User: The target is a DUF2383 domain-containing protein from Bacillota.

Target sequence: MVEPDTIKLLRECDAGIKMGISSIEEVLEYVHEKKLYQCLSDCMEKHEKLEKEIQEILKEYQDEGKEPGMMAKGMSWVKTNVRLVWNESDATIADLITDGCNMGVKSLGRYLNEYPEAEWKVKEIARKLIRLEEKLAEDLRIYL

Starting binder sequence: SSVEALFLQLLDILTEAAKLIREHAKSDNPDKVEQAESVKKRIEDIVEEAEEVEDGDGSEEAIEELVEKAYRLLKDLRSSQ

Modelled complex:
Amino acid sequence: MVEPDTIKLLRECDAGIKMGISSIEEVLEYVHEKKLYQCLSDCMEKHEKLEKEIQEILKEYQDEGKEPGMMAKGMSWVKTNVRLVWNESDATIADLITDGCNMGVKSLGRYLNEYPEAEWKVKEIARKLIRLEEKLAEDLRIYL
Amino acid sequence: SSVEALFLQLLDILTEAAKLIREHAKSDNPDKVEQAESVKKRIEDIVEEAEEVEDGDGSEEAIEELVEKAYRLLKDLRSSQ
């Protein structure tokens, strides 16, 4: 039985949002400027709200969702901790997070094309996540 | 799978190495600081190679070589006492 596009897109949104939250959590303790800290914290909170929406829809489909891969999370942690050793600066943090945002936007856009039959409400979650990532990348430019 | 197990082993070694170089980089001992900088570059190279192997059809041999490289850098780091 072929799984519907709705469930496939929903799983990828779940994995992407969890990865986004984890990535921000990894860097928050190293942030120097209060404005940058607030920017990242606000964005993480918005991701958490979308995570709740995703979890509610996953319950409707009796689906467990998708975790980001242990490799992706682990290698992200290693990269973050290695880069921050010599340059514990807000610019390094902005660089790391911007890269993640651009990758996320690219991936979610690809999934939207891949799963065109997904329900509108799930597509809208994917679009909200894209807008969050785009906005964060824009807000981080002054710290690069 | 044995490929997955090797990636997990690589991750464990790199995580330990990353923790140690953070400690060494903040040391008053200039030899430790210098070694941390050298190991940093080796870790970055290994991570990049690991990502390339993962994106392709990574071979067990390619990952084993990365594990050996990571183990060697960890040994070098620990032997600088």

Reply: All the structures and outcomes that follow are computed, and none is an experimental measurement.

User: What does D55E do in the binder's second helix?

Reply: It is predicted to leave binding about the same. Glutamate keeps the negative charge and reaches slightly farther, but the model cannot place either binder on the target with confidence. The starting sequence remains the template, the design each new mutant is built on and compared with.

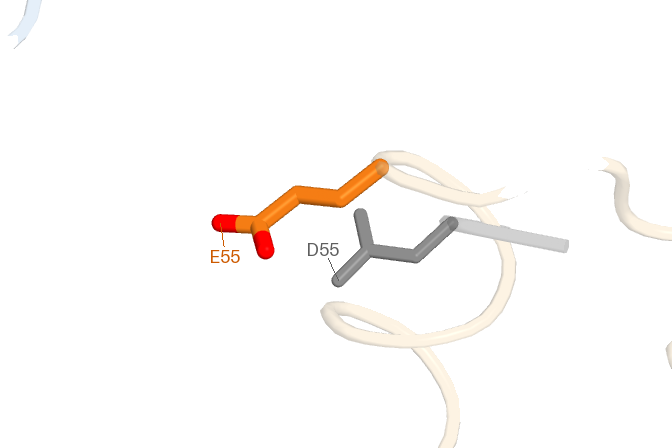
D55E is shown with the old side chain in gray and the new in orange; target residues, blue in these close-ups, are too distant to be drawn here. Each close-up shows one of several predicted models, with close polar atoms joined by dashes; only those that persist from model to model count as bonds in the text.

User: What about K26E in the first helix together with E37M in the second?

Reply: This mutant is no more likely to bind, by the model. One mutation reverses a charge and the other replaces an acid with a flexible hydrophobic side chain, yet no reliable pose emerges. Neither is kept.

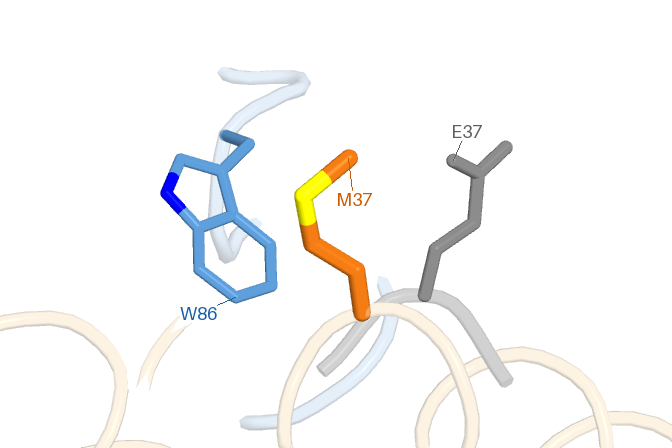
The binder's E37M is shown with target W86.

User: And A36S, in the second helix?

Reply: Predicted binding is essentially unchanged. Serine adds a small hydroxyl group, but the binder's placement stays uncertain, so the template keeps A36.

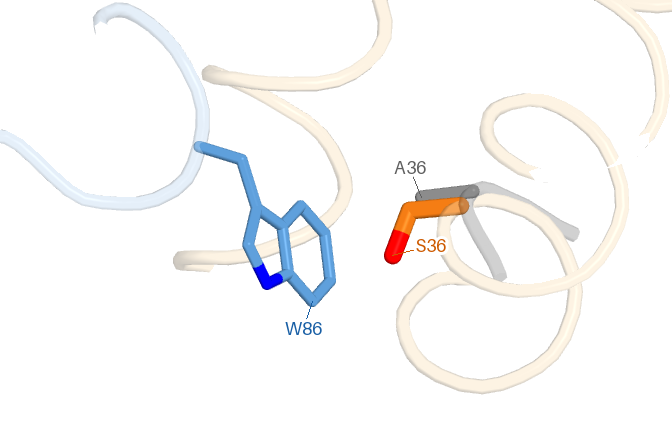
A36S is shown with target W86, the old binder overlaid on the new pose.

User: How does T15I in the first helix fare?

Reply: The model rates it about as likely to bind as the template. Isoleucine keeps threonine's branched shape while making it nonpolar, and that does not produce a dependable interface. T15 stays.

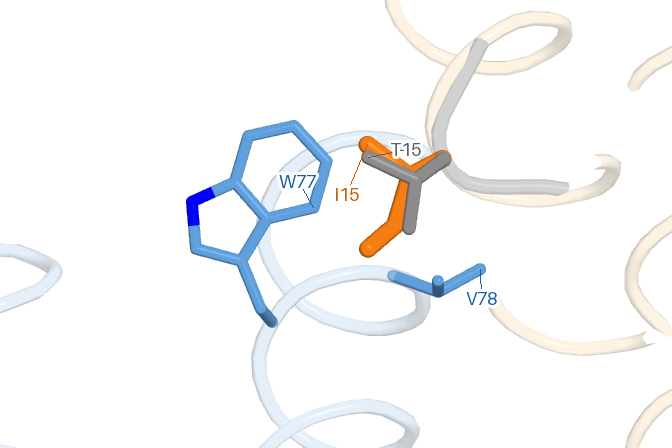
The binder's T15I is shown with target W77 and V78.

User: What happens with R22M in the first helix and V33I in the second?

Reply: The pair makes no real difference to predicted binding. Removing a positive charge and enlarging a hydrophobic side chain still leaves the pose unresolved, and both mutations are dropped.

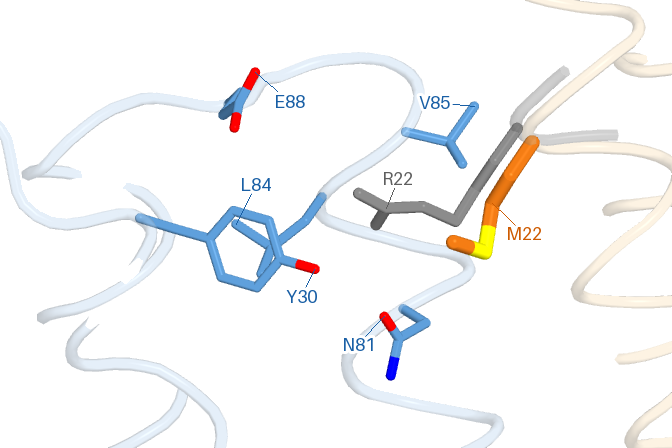
The binder's R22M is shown with target Y30, N81, L84, V85 and E88.

User: What does K19E do in the first helix?

Reply: It is predicted neither to strengthen nor to weaken binding. The charge flips from positive to negative, with no trustworthy contacts to compare before or after. The template is unchanged.

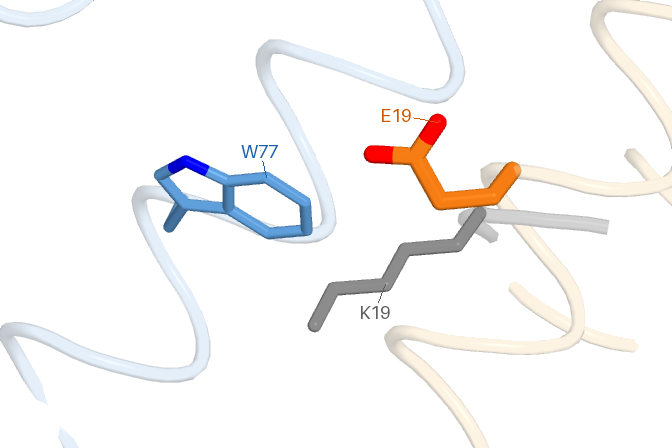
The binder's K19E is shown with target W77.

User: And K19I at the same position?

Reply: That mutant is also about as likely to bind, by the model. A hydrophobic residue here settles the pose no better than either charge does, so K19 remains.

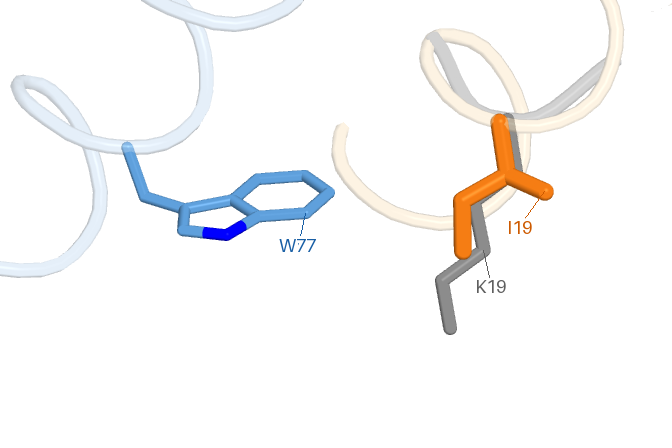
The binder's K19I is shown with target W77.

User: What about A36Y?

Reply: Predicted binding stays level. The large aromatic ring, like the small serine, leaves the binder without a well-defined place on the target, and it is not adopted.

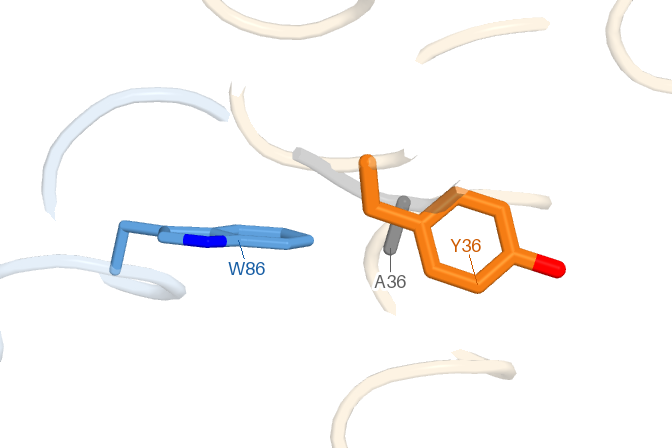
The binder's A36Y is shown with target W86.

User: What do A36G and E44L do together in the second helix?

Reply: They are predicted to strengthen binding. Where there was no reliable pose, binder L44 now rests against target K79, V82 and R83, while G36 just grazes target W86. Leucine plausibly suits this site because it can cover both the valine and the hydrocarbon stems of the lysine and arginine. Glycine may leave room for the tryptophan. The mutations arrive together, so neither can take sole credit, and both enter the template.

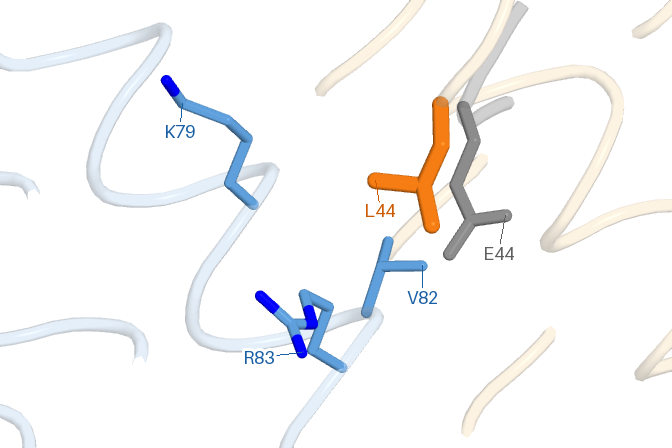
The binder's E44L is shown with target K79, V82 and R83.

User: How about L14R in the first helix with I43V in the second?

Reply: This mutant is less likely to bind, by the model. In the template, binder L14 lies against target M75 and V78, and binder I43 against target V82; with the mutations, the pose becomes uncertain again. Arginine would bring a charge into a hydrophobic patch, and valine would shorten the reach toward V82. Either could contribute, and the template keeps L14 and I43.

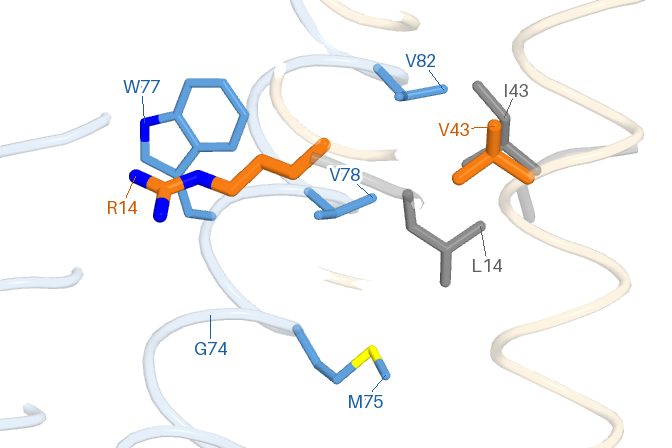
L14R and I43V are shown with target G74, M75, W77, V78 and V82, the mutant overlaid on the template's pose.

User: What does R22I do in the first helix?

Reply: It is predicted to strengthen binding. The arginine touches target V85, and the isoleucine touches both V85 and N81. A compact nonpolar side chain may fit beside that valine better than a long charged one. The gain comes even though binder V33 loses contact with target W86, and binder I43 with target V82. Methionine at 22 showed no benefit, but it came with V33I in a binder that had no settled pose. R22I joins the template.

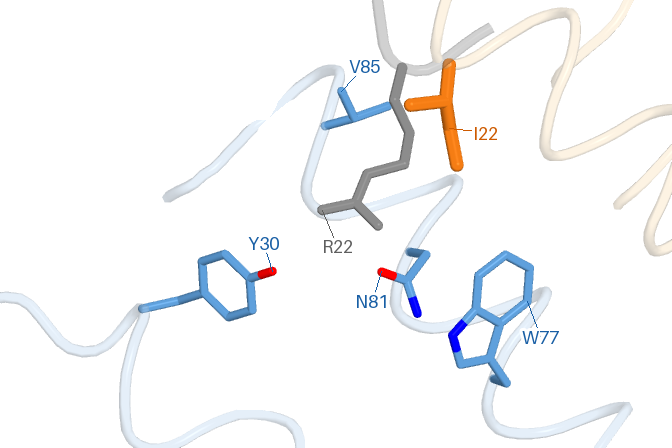
The binder's R22I is shown with target Y30, W77, N81 and V85.

User: What happens with G36N and L44E?

Reply: The mutant is far less likely to bind, by the model. Binder L44's contacts with target K79, V82 and R83 and G36's light touch on target W86 give way to an undefined pose. Glutamate might seem a natural partner for the two basic residues, but both designs with and without the earlier mutations at 36 fail to dock convincingly when it is present. That suggests nonpolar coverage matters here, although asparagine could also be crowding W86. The template keeps G36 and L44.

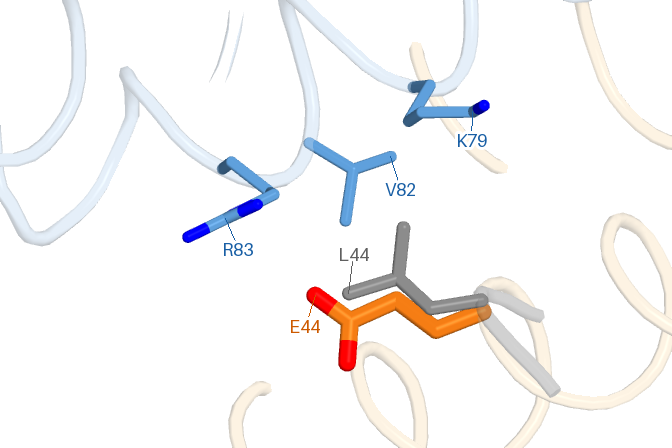
The binder's L44E is shown with target K79, V82 and R83.

User: And L10V, in the first helix?

Reply: It is predicted to leave binding much as it is. Leucine sits against target M75, while the shorter valine only brushes it. Full contact from this position appears dispensable, but shortening brings no advantage, so L10 stays.

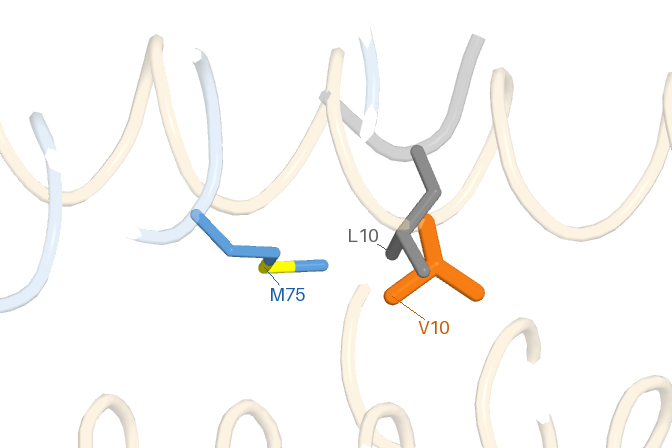
The binder's L10V is shown with target M75.

User: What does K40S do in the second helix?

Reply: It is predicted to strengthen binding greatly. Lysine lies against target V82 and W86. Serine gives up the V82 contact but stays against W86 and forms a hydrogen bond with it. Elsewhere, binder V33 regains W86, and binder A18 meets target W77 as binder K19 leaves it. A likely explanation is that the small side chain lets the helices settle around the tryptophan while supplying a polar partner for it. S40 is carried into the template.

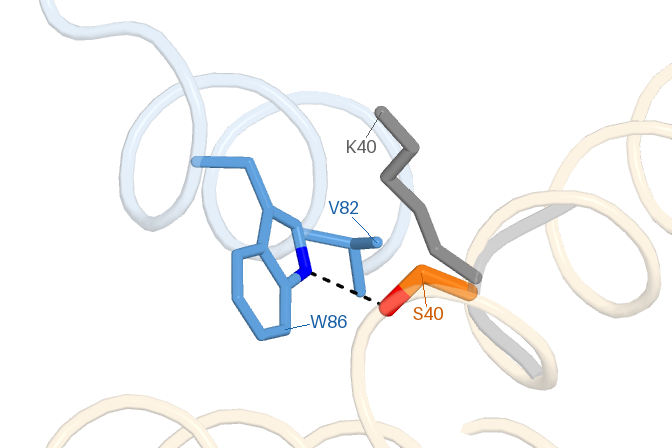
The binder's K40S is shown with target V82 and W86.

User: How does L11S in the first helix fare?

Reply: It is about as likely to bind as the template, by the model. Leucine spans target M70, M71 and G74, whereas serine retains only M71. Other contacts shift too: binder T15 and K19 reach target W77, binder E54 reaches target M71, and binder I21 loses target V82. The new contacts may offset the losses. L11 is retained.

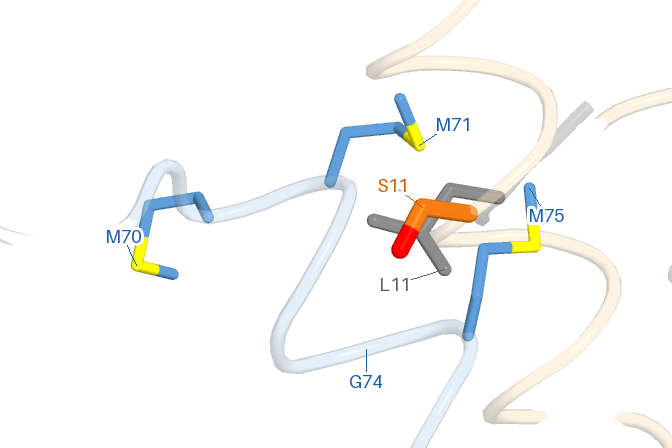
The binder's L11S is shown with target M70, M71, G74 and M75.

User: What about I21K, also in the first helix?

Reply: It is predicted to weaken binding sharply. Isoleucine touches both target V82 and W86, but lysine keeps only V82. Binder I43 picks up a contact with V82, which does not make up the loss. The probable cost is losing nonpolar support for the tryptophan and placing a charge in a hydrophobic pocket. The template keeps I21.

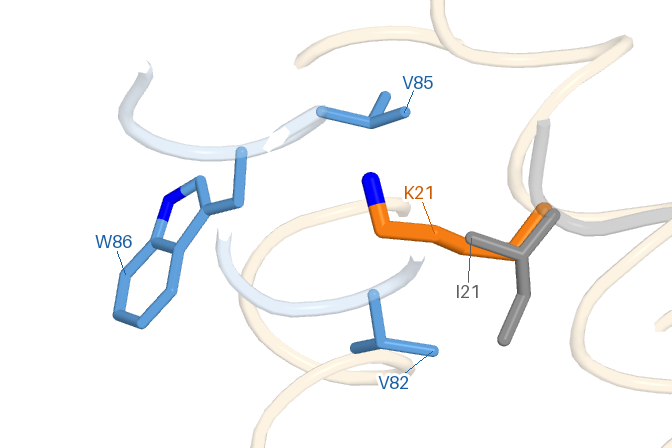
The binder's I21K is shown with target V82, V85 and W86.

User: What do I21A and S40N do together?

Reply: They make the mutant much less likely to bind, by the model. Alanine at 21 loses isoleucine's contacts with target V82 and W86 and makes no lasting ones of its own. Asparagine at 40 touches both of those residues but lacks serine's hydrogen bond to W86.

Binder A18 also loses target W77, and binder A25 loses target V85. New contacts from binder K19, I22 and I43, to target W77, N81 and V82 respectively, do not compensate. The result fits a need for hydrophobic bulk at 21 and a small polar group at 40, but it cannot separate the two. Neither mutation is kept.

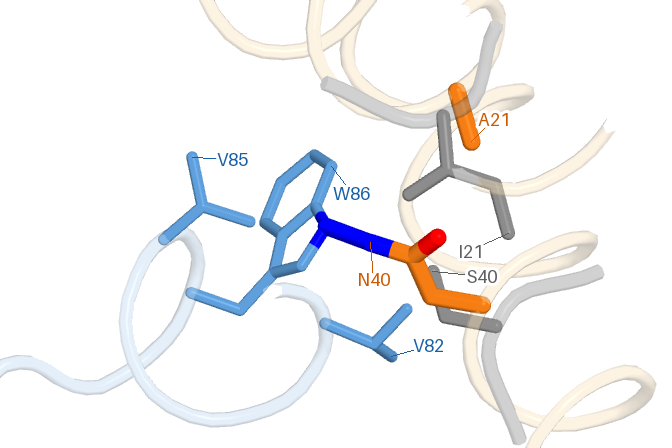
The binder's S40N and I21A are shown with target V82, V85 and W86.

User: What does T15I do in the current template?

Reply: Once more, predicted binding hardly moves. Threonine and isoleucine both only skim target W77 and V78, so the added hydrophobicity probably finds little surface to cover. T15 stays.

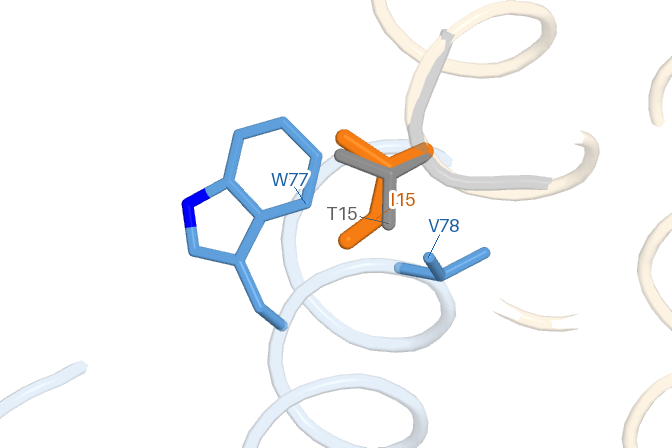
T15I in the binder is shown beside target W77 and V78.

User: Which design is best overall, and what does this target want from a binder?

Reply: The best carries R22I, A36G, K40S and E44L. By the model, it is far more likely to bind than the starting design, and its interface is predicted with confidence.

Final binder sequence: SSVEALFLQLLDILTEAAKLIIEHAKSDNPDKVEQGESVSKRILDIVEEAEEVEDGDGSEEAIEELVEKAYRLLKDLRSSQ

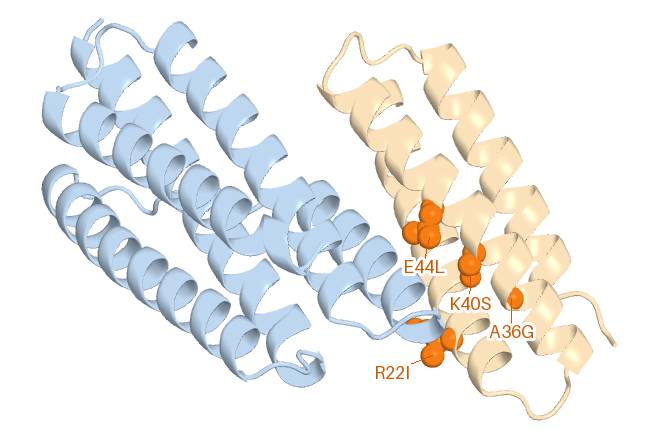
The whole final complex is shown with the target in pale blue, the binder in pale orange and the side chains that differ from the start as orange spheres.

The predictions favor a mostly nonpolar face, formed by the binder's first two helices, that covers the target's helical surface from M70 to W86. At one end, binder I21, A25, V33, E37 and S40 surround target W86. The clearest preferences are here: a sizeable hydrophobic residue at 21, which also meets target V82, and a small hydrogen-bonding serine at 40. Isoleucine is favored over arginine at 22, although it is not among the final design's steady contacts.

Along the middle, binder L14 covers target M75 and V78, and A18 meets target W77 and V78. Binder L44 covers target K79, V82 and R83, and V47 meets target M75 and K79. Leucine at 44 is favored together with glycine at 36, since their effects are never separated.

At the other end, binder F7, L10 and L11 contact the target's methionine-rich patch, where a smaller residue at 10 or 11 is tolerated. Binder E51 forms a salt bridge with target K79, and D55 with target K106 and R110. Acids look suitable at those positions, though no mutant tests them in a settled pose.

The predictions argue against lysine at 21 and a long side chain such as lysine at 40. From paired mutations, they also caution against a charge at 14 or 44 and against shrinking 21 to alanine.